# A nanobody against the helical face of a YaaL family protein

A tyrosine stands out on the helical face of the target, a YaaL family protein from an uncultured Eubacterium species. Its ring offers both a flat surface and a hydroxyl group, and around it lie hydrophobic side chains, glutamines and acidic residues.

The target sequence, possibly one domain of the protein: MSNFFFHPKSQTMAQLLVDAIDHTKLEIDTAYRNFEHALEPDLIDCYIYQLQSAQMRYQFLLNCAKKDANTHIKR

The starting nanobody: QVQLQESGGGLVQPGGSLRLSCAASGSISSFLFMGWYRQAPGKQRELVAAILSNGRTSYADSVKGRFTISRDNAKNTVYLQMNSLKPEDTAVYYCTAFDLRLNERYWGQGTQVTVSS

Co-folded model of the target and the binder:
Amino acid sequence: MSNFFFHPKSQTMAQLLVDAIDHTKLEIDTAYRNFEHALEPDLIDCYIYQLQSAQMRYQFLLNCAKKDANTHIKR
Amino acid sequence: QVQLQESGGGLVQPGGSLRLSCAASGSISSFLFMGWYRQAPGKQRELVAAILSNGRTSYADSVKGRFTISRDNAKNTVYLQMNSLKPEDTAVYYCTAFDLRLNERYWGQGTQVTVSS
């Protein structure tokens, strides 16, 4: 326990990336489900904006994970 | 990049019919959403009709029972059949699509529909 706060590890960073990817995927799945059930014309644009924002965040996190995986593969 | 091209607009008498077409330059099978918006002078753009990838459709209350949206994936085209047209349907009609995978929203340039005697 004594050195926990002074040892950032690639495993800790990898776990943070996995958790963020999983959370963002759930946000996209939720927004997608809401969009498929939306029958109110005024909400369609709102759901499209929500999907676009979450999708951009998801793609960013996936790219971060790809860079991390490539680094570990080369080692 | 997908381009959307509308056609079928024009001048029609009240009670008449028009069929709008929106041809995409690529496959529409991946679009989560395709639809038609309209904008009359001095008014906000409003959704008229939408068709989702799962086949569900949505219509503005002002056009329900008169307008029908459909798609032909083989022709990469979405249609808006407009029946029993009224002067209040006069507007520029815009085709739109959303590709969730590419995170891209596309708009056509618009086609004028004028309902007048």

Residues are numbered sequentially along each chain, not by an antibody scheme. Every structure and every verdict on binding here comes from computation rather than measurement.

At the start, the binder's CDR1 loop covers the target's Tyr32, Phe35, Ile44 and Ile48. CDR2 runs past the target's Glu36 and Leu39, while CDR3 reaches its Asp45, Leu51, Gln52 and Gln55. From the binder's framework, Tyr37 hydrogen-bonds to Asp45 and Leu47 rests on Pro41 and Ile44. Each step mutates the best binder so far, called the reference.

## The polar rim and the patch around the target's Phe35

What happens with S58D in CDR2 and R105Y in CDR3? The result is a predicted loss, and the binder can no longer be placed reliably. Its Ser58 had hydrogen-bonded to the backbone of the target's Leu39, and its Arg105 had formed a salt bridge with Asp45. Removing a positive charge and adding a negative one plausibly suits this acidic region poorly.

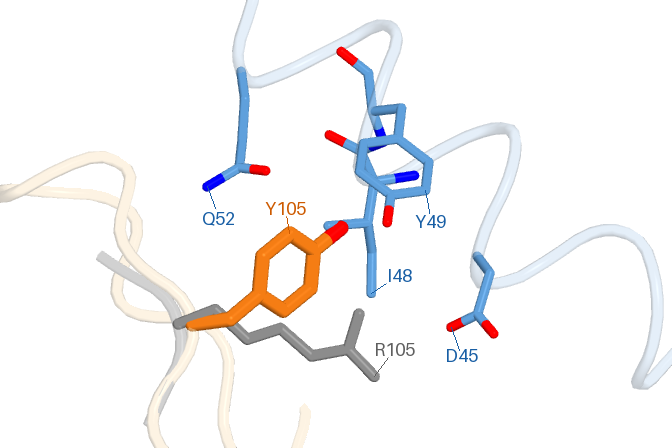
R105Y, laid onto the earlier design's pose, near the target's Asp45 and Ile48, with the old side chain gray, the new one orange and target residues blue. Dashes in these pictures mark polar contacts in a single prediction; the discussion ignores those that don't recur across predictions.

How do F33W in CDR1 and S53G in CDR2 fare? The modelled interaction gets weaker, with no dependable pose. The binder's Phe33 had nestled against the target's Phe35, Ile44 and Ile48, while its Ser53 only grazed Tyr32. Extra bulk or a looser loop could be responsible.

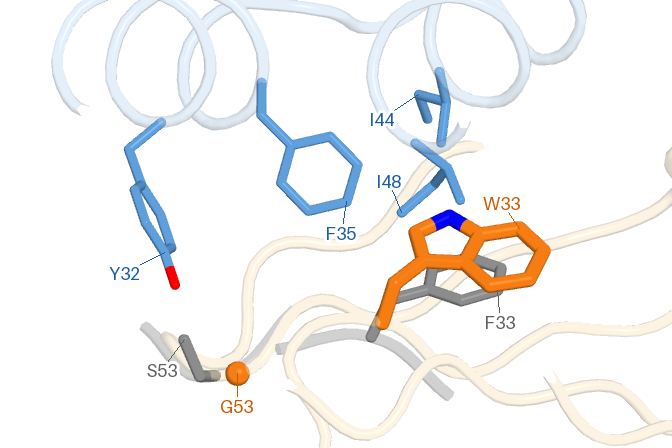
F33W and S53G beside the target's Tyr32, Phe35, Ile44 and Ile48.

What about L32I in CDR1 with L52I in CDR2? This variant is predicted to bind more tightly and becomes the reference. The binder's Ile32 keeps the target's Tyr32 but leaves Phe35, and its Ile52 holds Phe35 and Glu36 as leucine did. The backbone of the binder's Leu100 gains a hydrogen bond to Gln55. Isoleucine branches nearer the backbone and may steady the loops, though the contacts explain little.

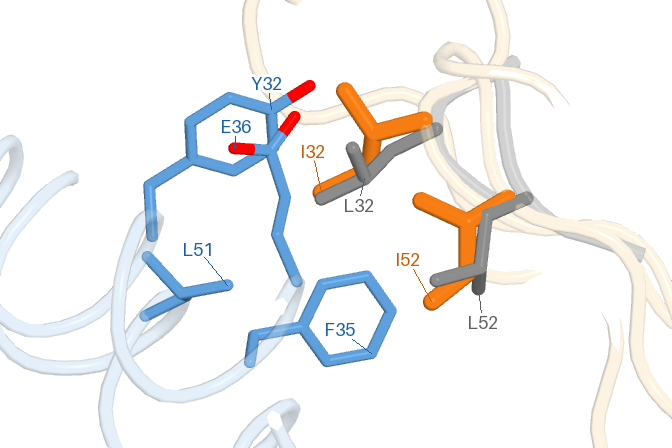
L52I and L32I with the target's Tyr32, Phe35 and Glu36.

## The CDR3 tip and the CDR2 edge

What follows from S53I together with L100F in CDR3? A large predicted loss follows, and the pose becomes uncertain. In the current reference, the binder's Ser53 hydrogen-bonds to the target's Tyr32, and its Leu100 lies against Leu51 and Gln55. Both side chains grow at once, so neither can be singled out.

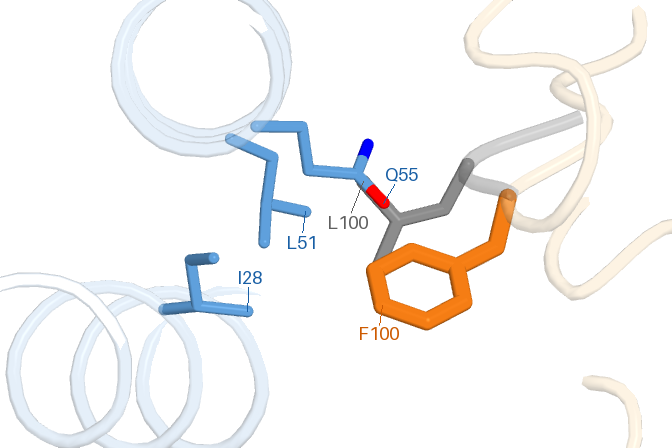
L100F near the target's Ile28, Leu51 and Gln55.

And if L100F comes with M34L, Y59W and R101S? This time there is a predicted gain, and all four are carried forward. The binder's Phe100 spreads over the target's Ile28, Tyr32 and Gln55, a broad surface that probably suits a ring. Ser101 gives up arginine's backbone bond to Gln55, position 34 stays clear of the target, and position 59 still just brushes Pro41.

Elsewhere, the binder's Asn54 gains a hydrogen bond to the target's Glu36 backbone, its Asn103 bonds to Gln55, and its Ile52 takes over Ile44 from Leu47. Evidently the effect of L100F depends on its company.

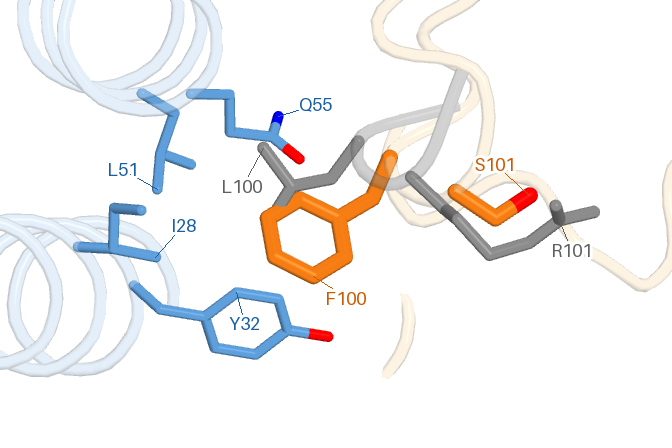
L100F and R101S with the target's Ile28, Tyr32, Leu51 and Gln55.

How does CDR2 respond to I52L and R56N? The modelled interaction gets much weaker. The binder's Arg56 had hydrogen-bonded to the target backbone at Phe35, Glu36 and Ala38, where a helix ends, but asparagine hardly reaches Glu36. The binder's Leu52 also lets go of Ile44. Arginine's length and hydrogen-bond donors probably suit that exposed backbone.

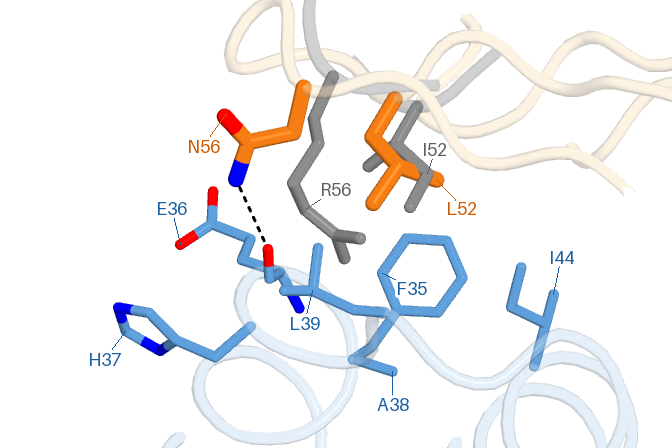
I52L and R56N beside the target's Phe35, Glu36, Ala38 and Ile44.

Where do I32L and S53N lead? They bring a predicted loss. The binder's Leu32 touches the target's Tyr32 and Phe35, as Ile32 does in this reference, and its Asn53 adds a hydrogen bond to Tyr32. Contact with Ile44 passes from the binder's Ile52 back to Leu47. These shifts do not explain the decline, but they show that a new hydrogen bond guarantees nothing.

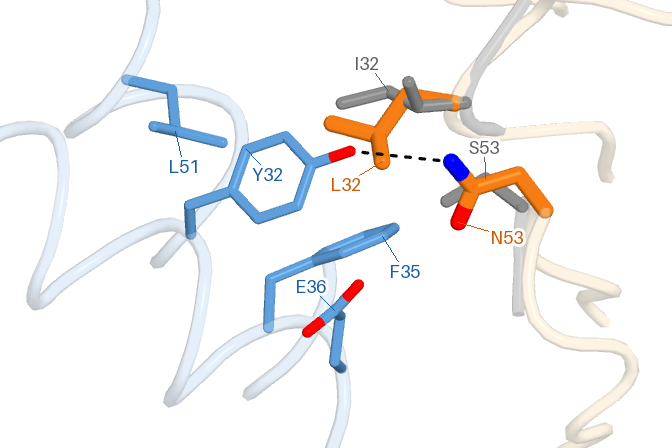
I32L and S53N near the target's Tyr32, Phe35 and Glu36.

What do N54S, R56N, S58A and F98G do together? The variant is predicted to bind far more weakly and has no trustworthy placement. The three original CDR2 side chains had all hydrogen-bonded to the target backbone between Phe35 and Leu39, while the binder's Phe98 covered Ile48, Leu51 and Gln52. Trimming them all probably removes too much support.

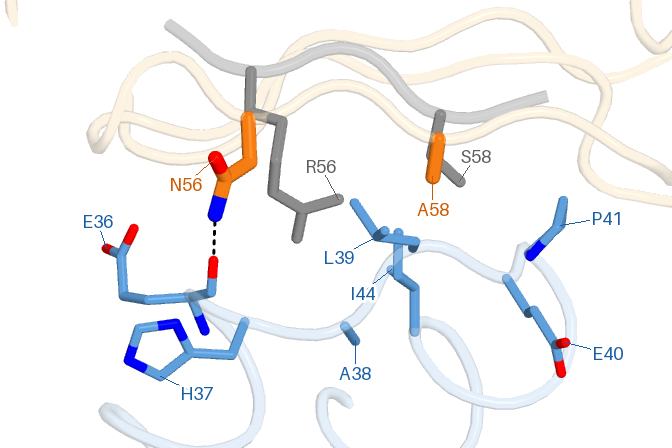
R56N and S58A along the target's Glu36, Ala38 and Leu39.

## CDR3 along the target's helices

What if CDR3 takes F98V and F100G? The predicted loss is large. The binder's Val98 only skims the target's Ile48 and Gln52, and Gly100 makes no lasting contact. The binder also loses Asn103's bond to Gln55, Arg105's contact with Ile48 and Ile52's with Ile44. The two rings appear to supply both buried surface and support for their neighbours.

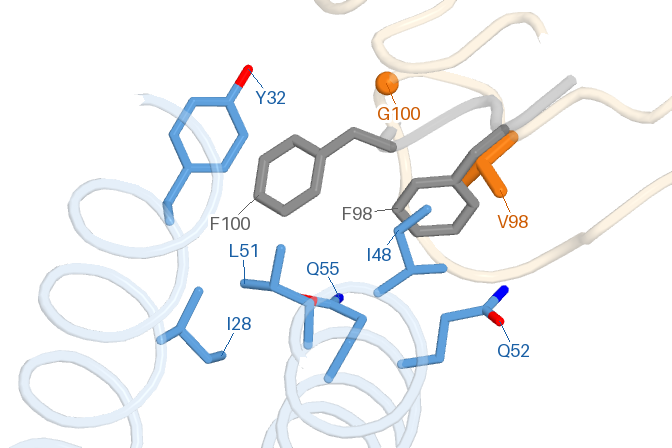
F98V and F100G with the target's Ile28, Tyr32, Ile48 and Leu51.

How does I32L fare alongside N103D? The modelled interaction weakens sharply, leaving the pose unresolved. The binder's Asn103 had hydrogen-bonded to the target's Gln55 and the backbone of Gln52. Aspartate has a similar shape but cannot donate a hydrogen bond, which may matter here, although I32L has also featured in an earlier loss.

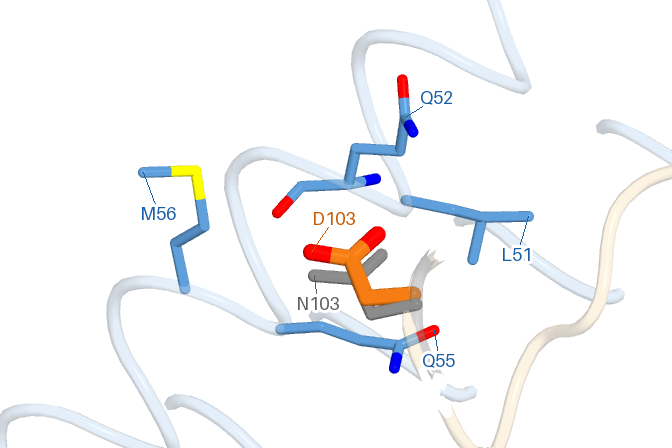
N103D near the target's Gln52 and Gln55.

What comes of F33M and F100H? This binder is predicted to bind more weakly. Its Met33 keeps the target's Phe35 and Ile48 but misses Ile44, which its Ile52 also releases. Its His100 stays on Tyr32 and gains a hydrogen bond to Gln55, yet leaves Ile28. The polar contact seems not to repay the lost hydrophobic ones.

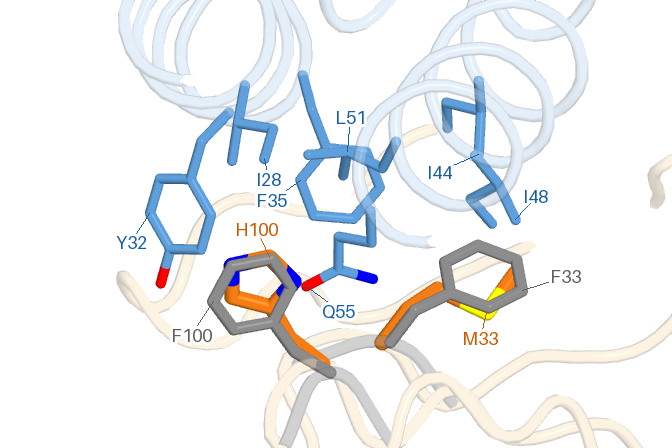
F100H and F33M beside the target's Ile28, Tyr32, Phe35, Ile44 and Gln55.

And the combination of F33W, S53H, F100Y and N103Q? It gives a predicted loss, with the binder in a different pose. Its Trp33 keeps phenylalanine's partners, and its His53 hydrogen-bonds to the target's Tyr32 and Gln55. Its Tyr100 moves to the target's Tyr49 and Gln52, and its Gln103 bonds to Tyr49. With the whole binder shifted, these contacts say little about any single mutation.

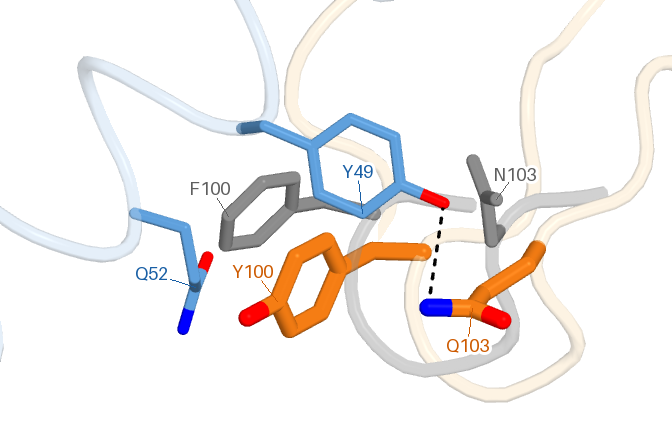
F100Y and N103Q near the target's Tyr49 and Gln52, with the old binder laid onto the new pose.

What is the effect of I52V, S58G, F98V and N103S? The modelled interaction gets far weaker, and no convincing pose emerges. Each mutation shortens a side chain in contact with the target, including the binder's Ile52 on Phe35, Phe98 on Ile48 and Asn103 on Gln52. Reduced reach in both CDR2 and CDR3 is a likely cause.

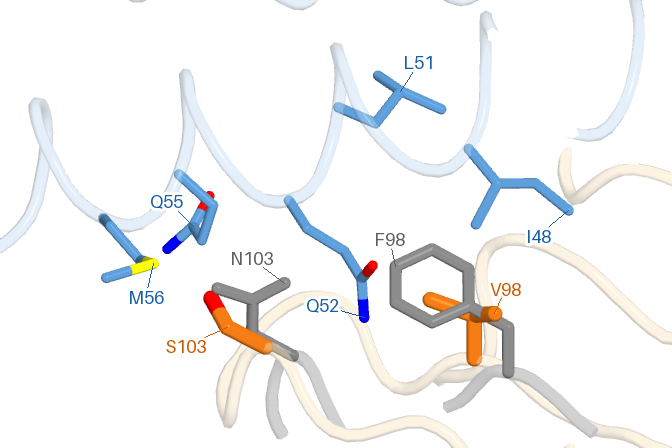
N103S and F98V with the target's Ile48, Leu51, Gln52 and Gln55.

## CDR1 and CDR2 around the target's Phe35 and Glu36

What happens with F33L and N54R? The pair yields a predicted gain and joins the reference. The binder's Arg54 forms a salt bridge with the target's Glu36, where asparagine had bonded to the backbone. Its Leu33 retains only Ile48 in this model, and the target's Leu51 passes from the binder's Phe98 to Phe100. The charge pairing is a plausible source of the gain, though it is not tested alone.

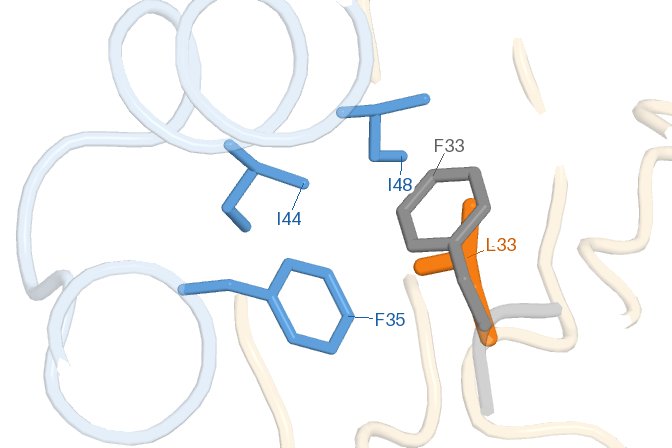
F33L beside the target's Phe35, Ile44 and Ile48.

How does CDR1 take I32W and L33M? The variant is predicted to bind much more weakly. The binder's Trp32 adds a hydrogen bond to the target's Tyr32 and reaches Leu51, while its Met33 trades Ile48 for Phe35 and Ile44. Meanwhile the binder's Phe100 loses Tyr32, suggesting that the bulky tryptophan crowds it aside.

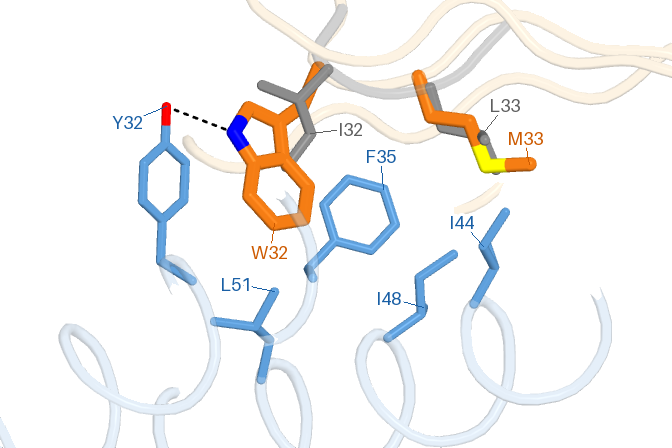
I32W and L33M with the target's Tyr32, Phe35, Ile48 and Leu51.

What about S53I paired with S58I? The modelled interaction gets stronger, and both mutations are kept. In this reference, the binder's Ser53 hydrogen-bonds to the target's Glu36, and its Ser58 sits loosely by Pro41 and Ile44. Ile53 instead lies against the target's Tyr32, Phe35 and Glu36, and Ile58 against Ala38, Pro41 and Ile44.

The binder's Leu47 also regains Ile44 from Ile52, and its Phe98 regains Leu51. The isoleucines probably cover nonpolar surface that serine leaves open. Since S53I earlier shared in a large predicted loss, context seems to matter here too.

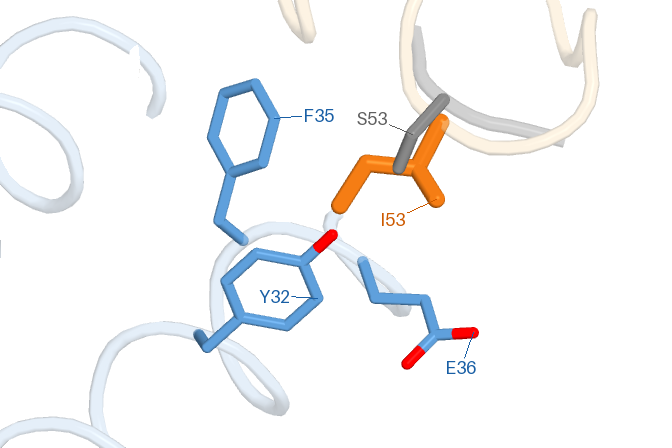
S53I against the target's Tyr32, Phe35 and Glu36.

## The target's glutamines and acidic residues

Where do I52V, R54H, F98Q and N103D take the design? They produce a large predicted loss and an uncertain pose. The binder's Ile52 had touched the target's Phe35, its Arg54 paired with Glu36, its Phe98 covered Ile48 and Leu51, and its Asn103 bonded to Gln52 and Gln55. Packing, charge and hydrogen bonding change together, so the cause cannot be isolated.

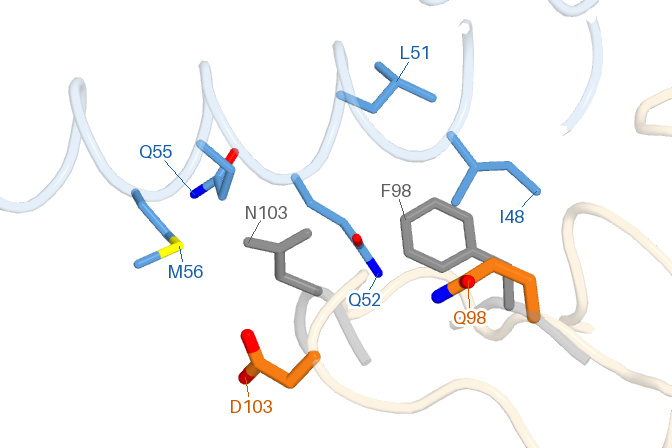
F98Q and N103D near the target's Ile48, Leu51, Gln52 and Gln55.

What do F100Y and E104Q change? Predicted binding stays about level, and the reference stands. The binder's Tyr100 keeps the target's Tyr32, Leu51 and Gln55 but loses Ile28, while position 104 remains at the fringe of Gln52. Either six-membered ring seems acceptable at position 100 in this setting.

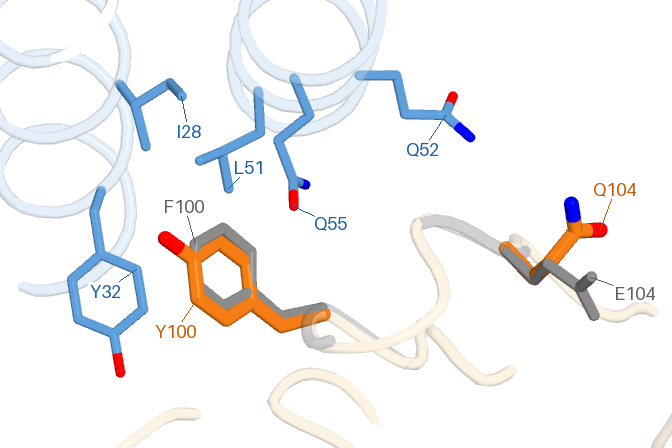
F100Y and E104Q with the target's Ile28, Tyr32, Leu51, Gln52 and Gln55.

How do I53F, R56K, N103Y and R105D fare? The modelled interaction gets much weaker, and the binder's placement is unreliable. Rings replace its Ile53 by the target's Phe35 and its Asn103 by Gln52, while lysine offers fewer donors than Arg56 did to the Glu36 and Ala38 backbone. R105D puts an acid where arginine paired with the target's Asp45, so repulsion may contribute.

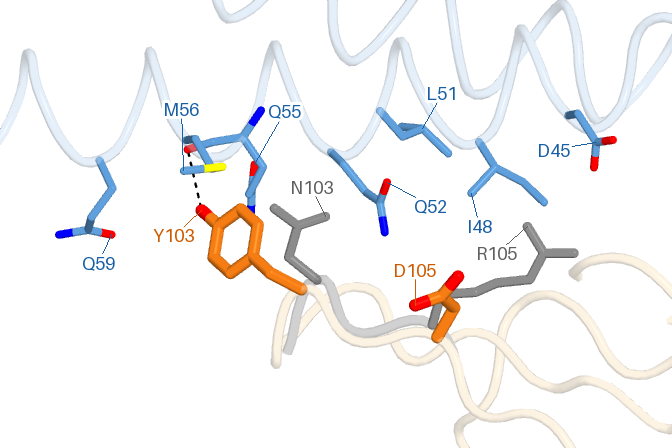
N103Y and R105D beside the target's Asp45, Ile48, Gln52 and Gln55.

## What the target asks of a binder

The best design is the reference established by S53I and S58I, which also carries L32I, F33L, M34L, L52I, N54R, Y59W, L100F and R101S. It is predicted to bind far more tightly than the starting nanobody, with a confidently modelled interface.

Its sequence: QVQLQESGGGLVQPGGSLRLSCAASGSISSFILLGWYRQAPGKQRELVAAIIIRGRTIWADSVKGRFTISRDNAKNTVYLQMNSLKPEDTAVYYCTAFDFSLNERYWGQGTQVTVSS

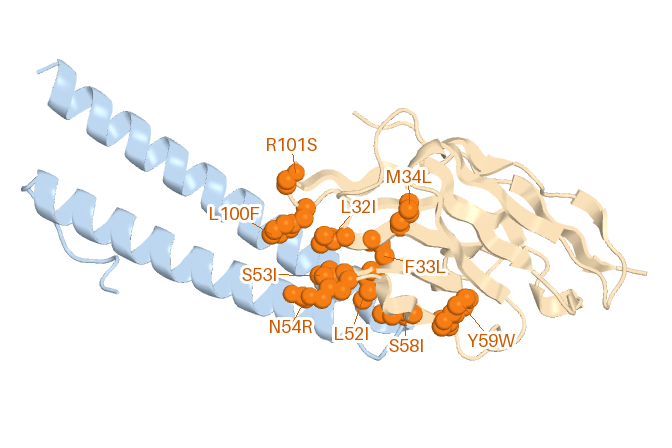
The whole final complex, with the target pale blue, the binder pale orange and side chains that differ from the start as orange spheres.

The predictions favor a hydrophobic centre. Aliphatic side chains at binder positions 32, 33, 52, 53 and 58 cover the target from Tyr32 and Phe35 to Pro41, Ile44 and Ile48, with Leu33 touching Phe35, Ile44 and Ile48 in the final model. Rings suit CDR3: Phe98 over the target's Ile48, Leu51 and Gln52, and phenylalanine or tyrosine at position 100 over Tyr32, Leu51 and Gln55.

Around that centre, they favor positive charges and hydrogen-bond donors. The binder's Arg54 and Arg105 pair with the target's Glu36 and Asp45, its Arg56 holds the backbone at the helix end, and its Asn103 engages Gln52 and Gln55. Framework Tyr37 and Leu47, never mutated, complete the interface.

The predictions disfavor designs with tryptophan at binder position 32 or 33, aspartate at 58, 103 or 105, or smaller side chains at 56, 98 or 100. Because every mutation was tried with others, these preferences are inferences from combinations.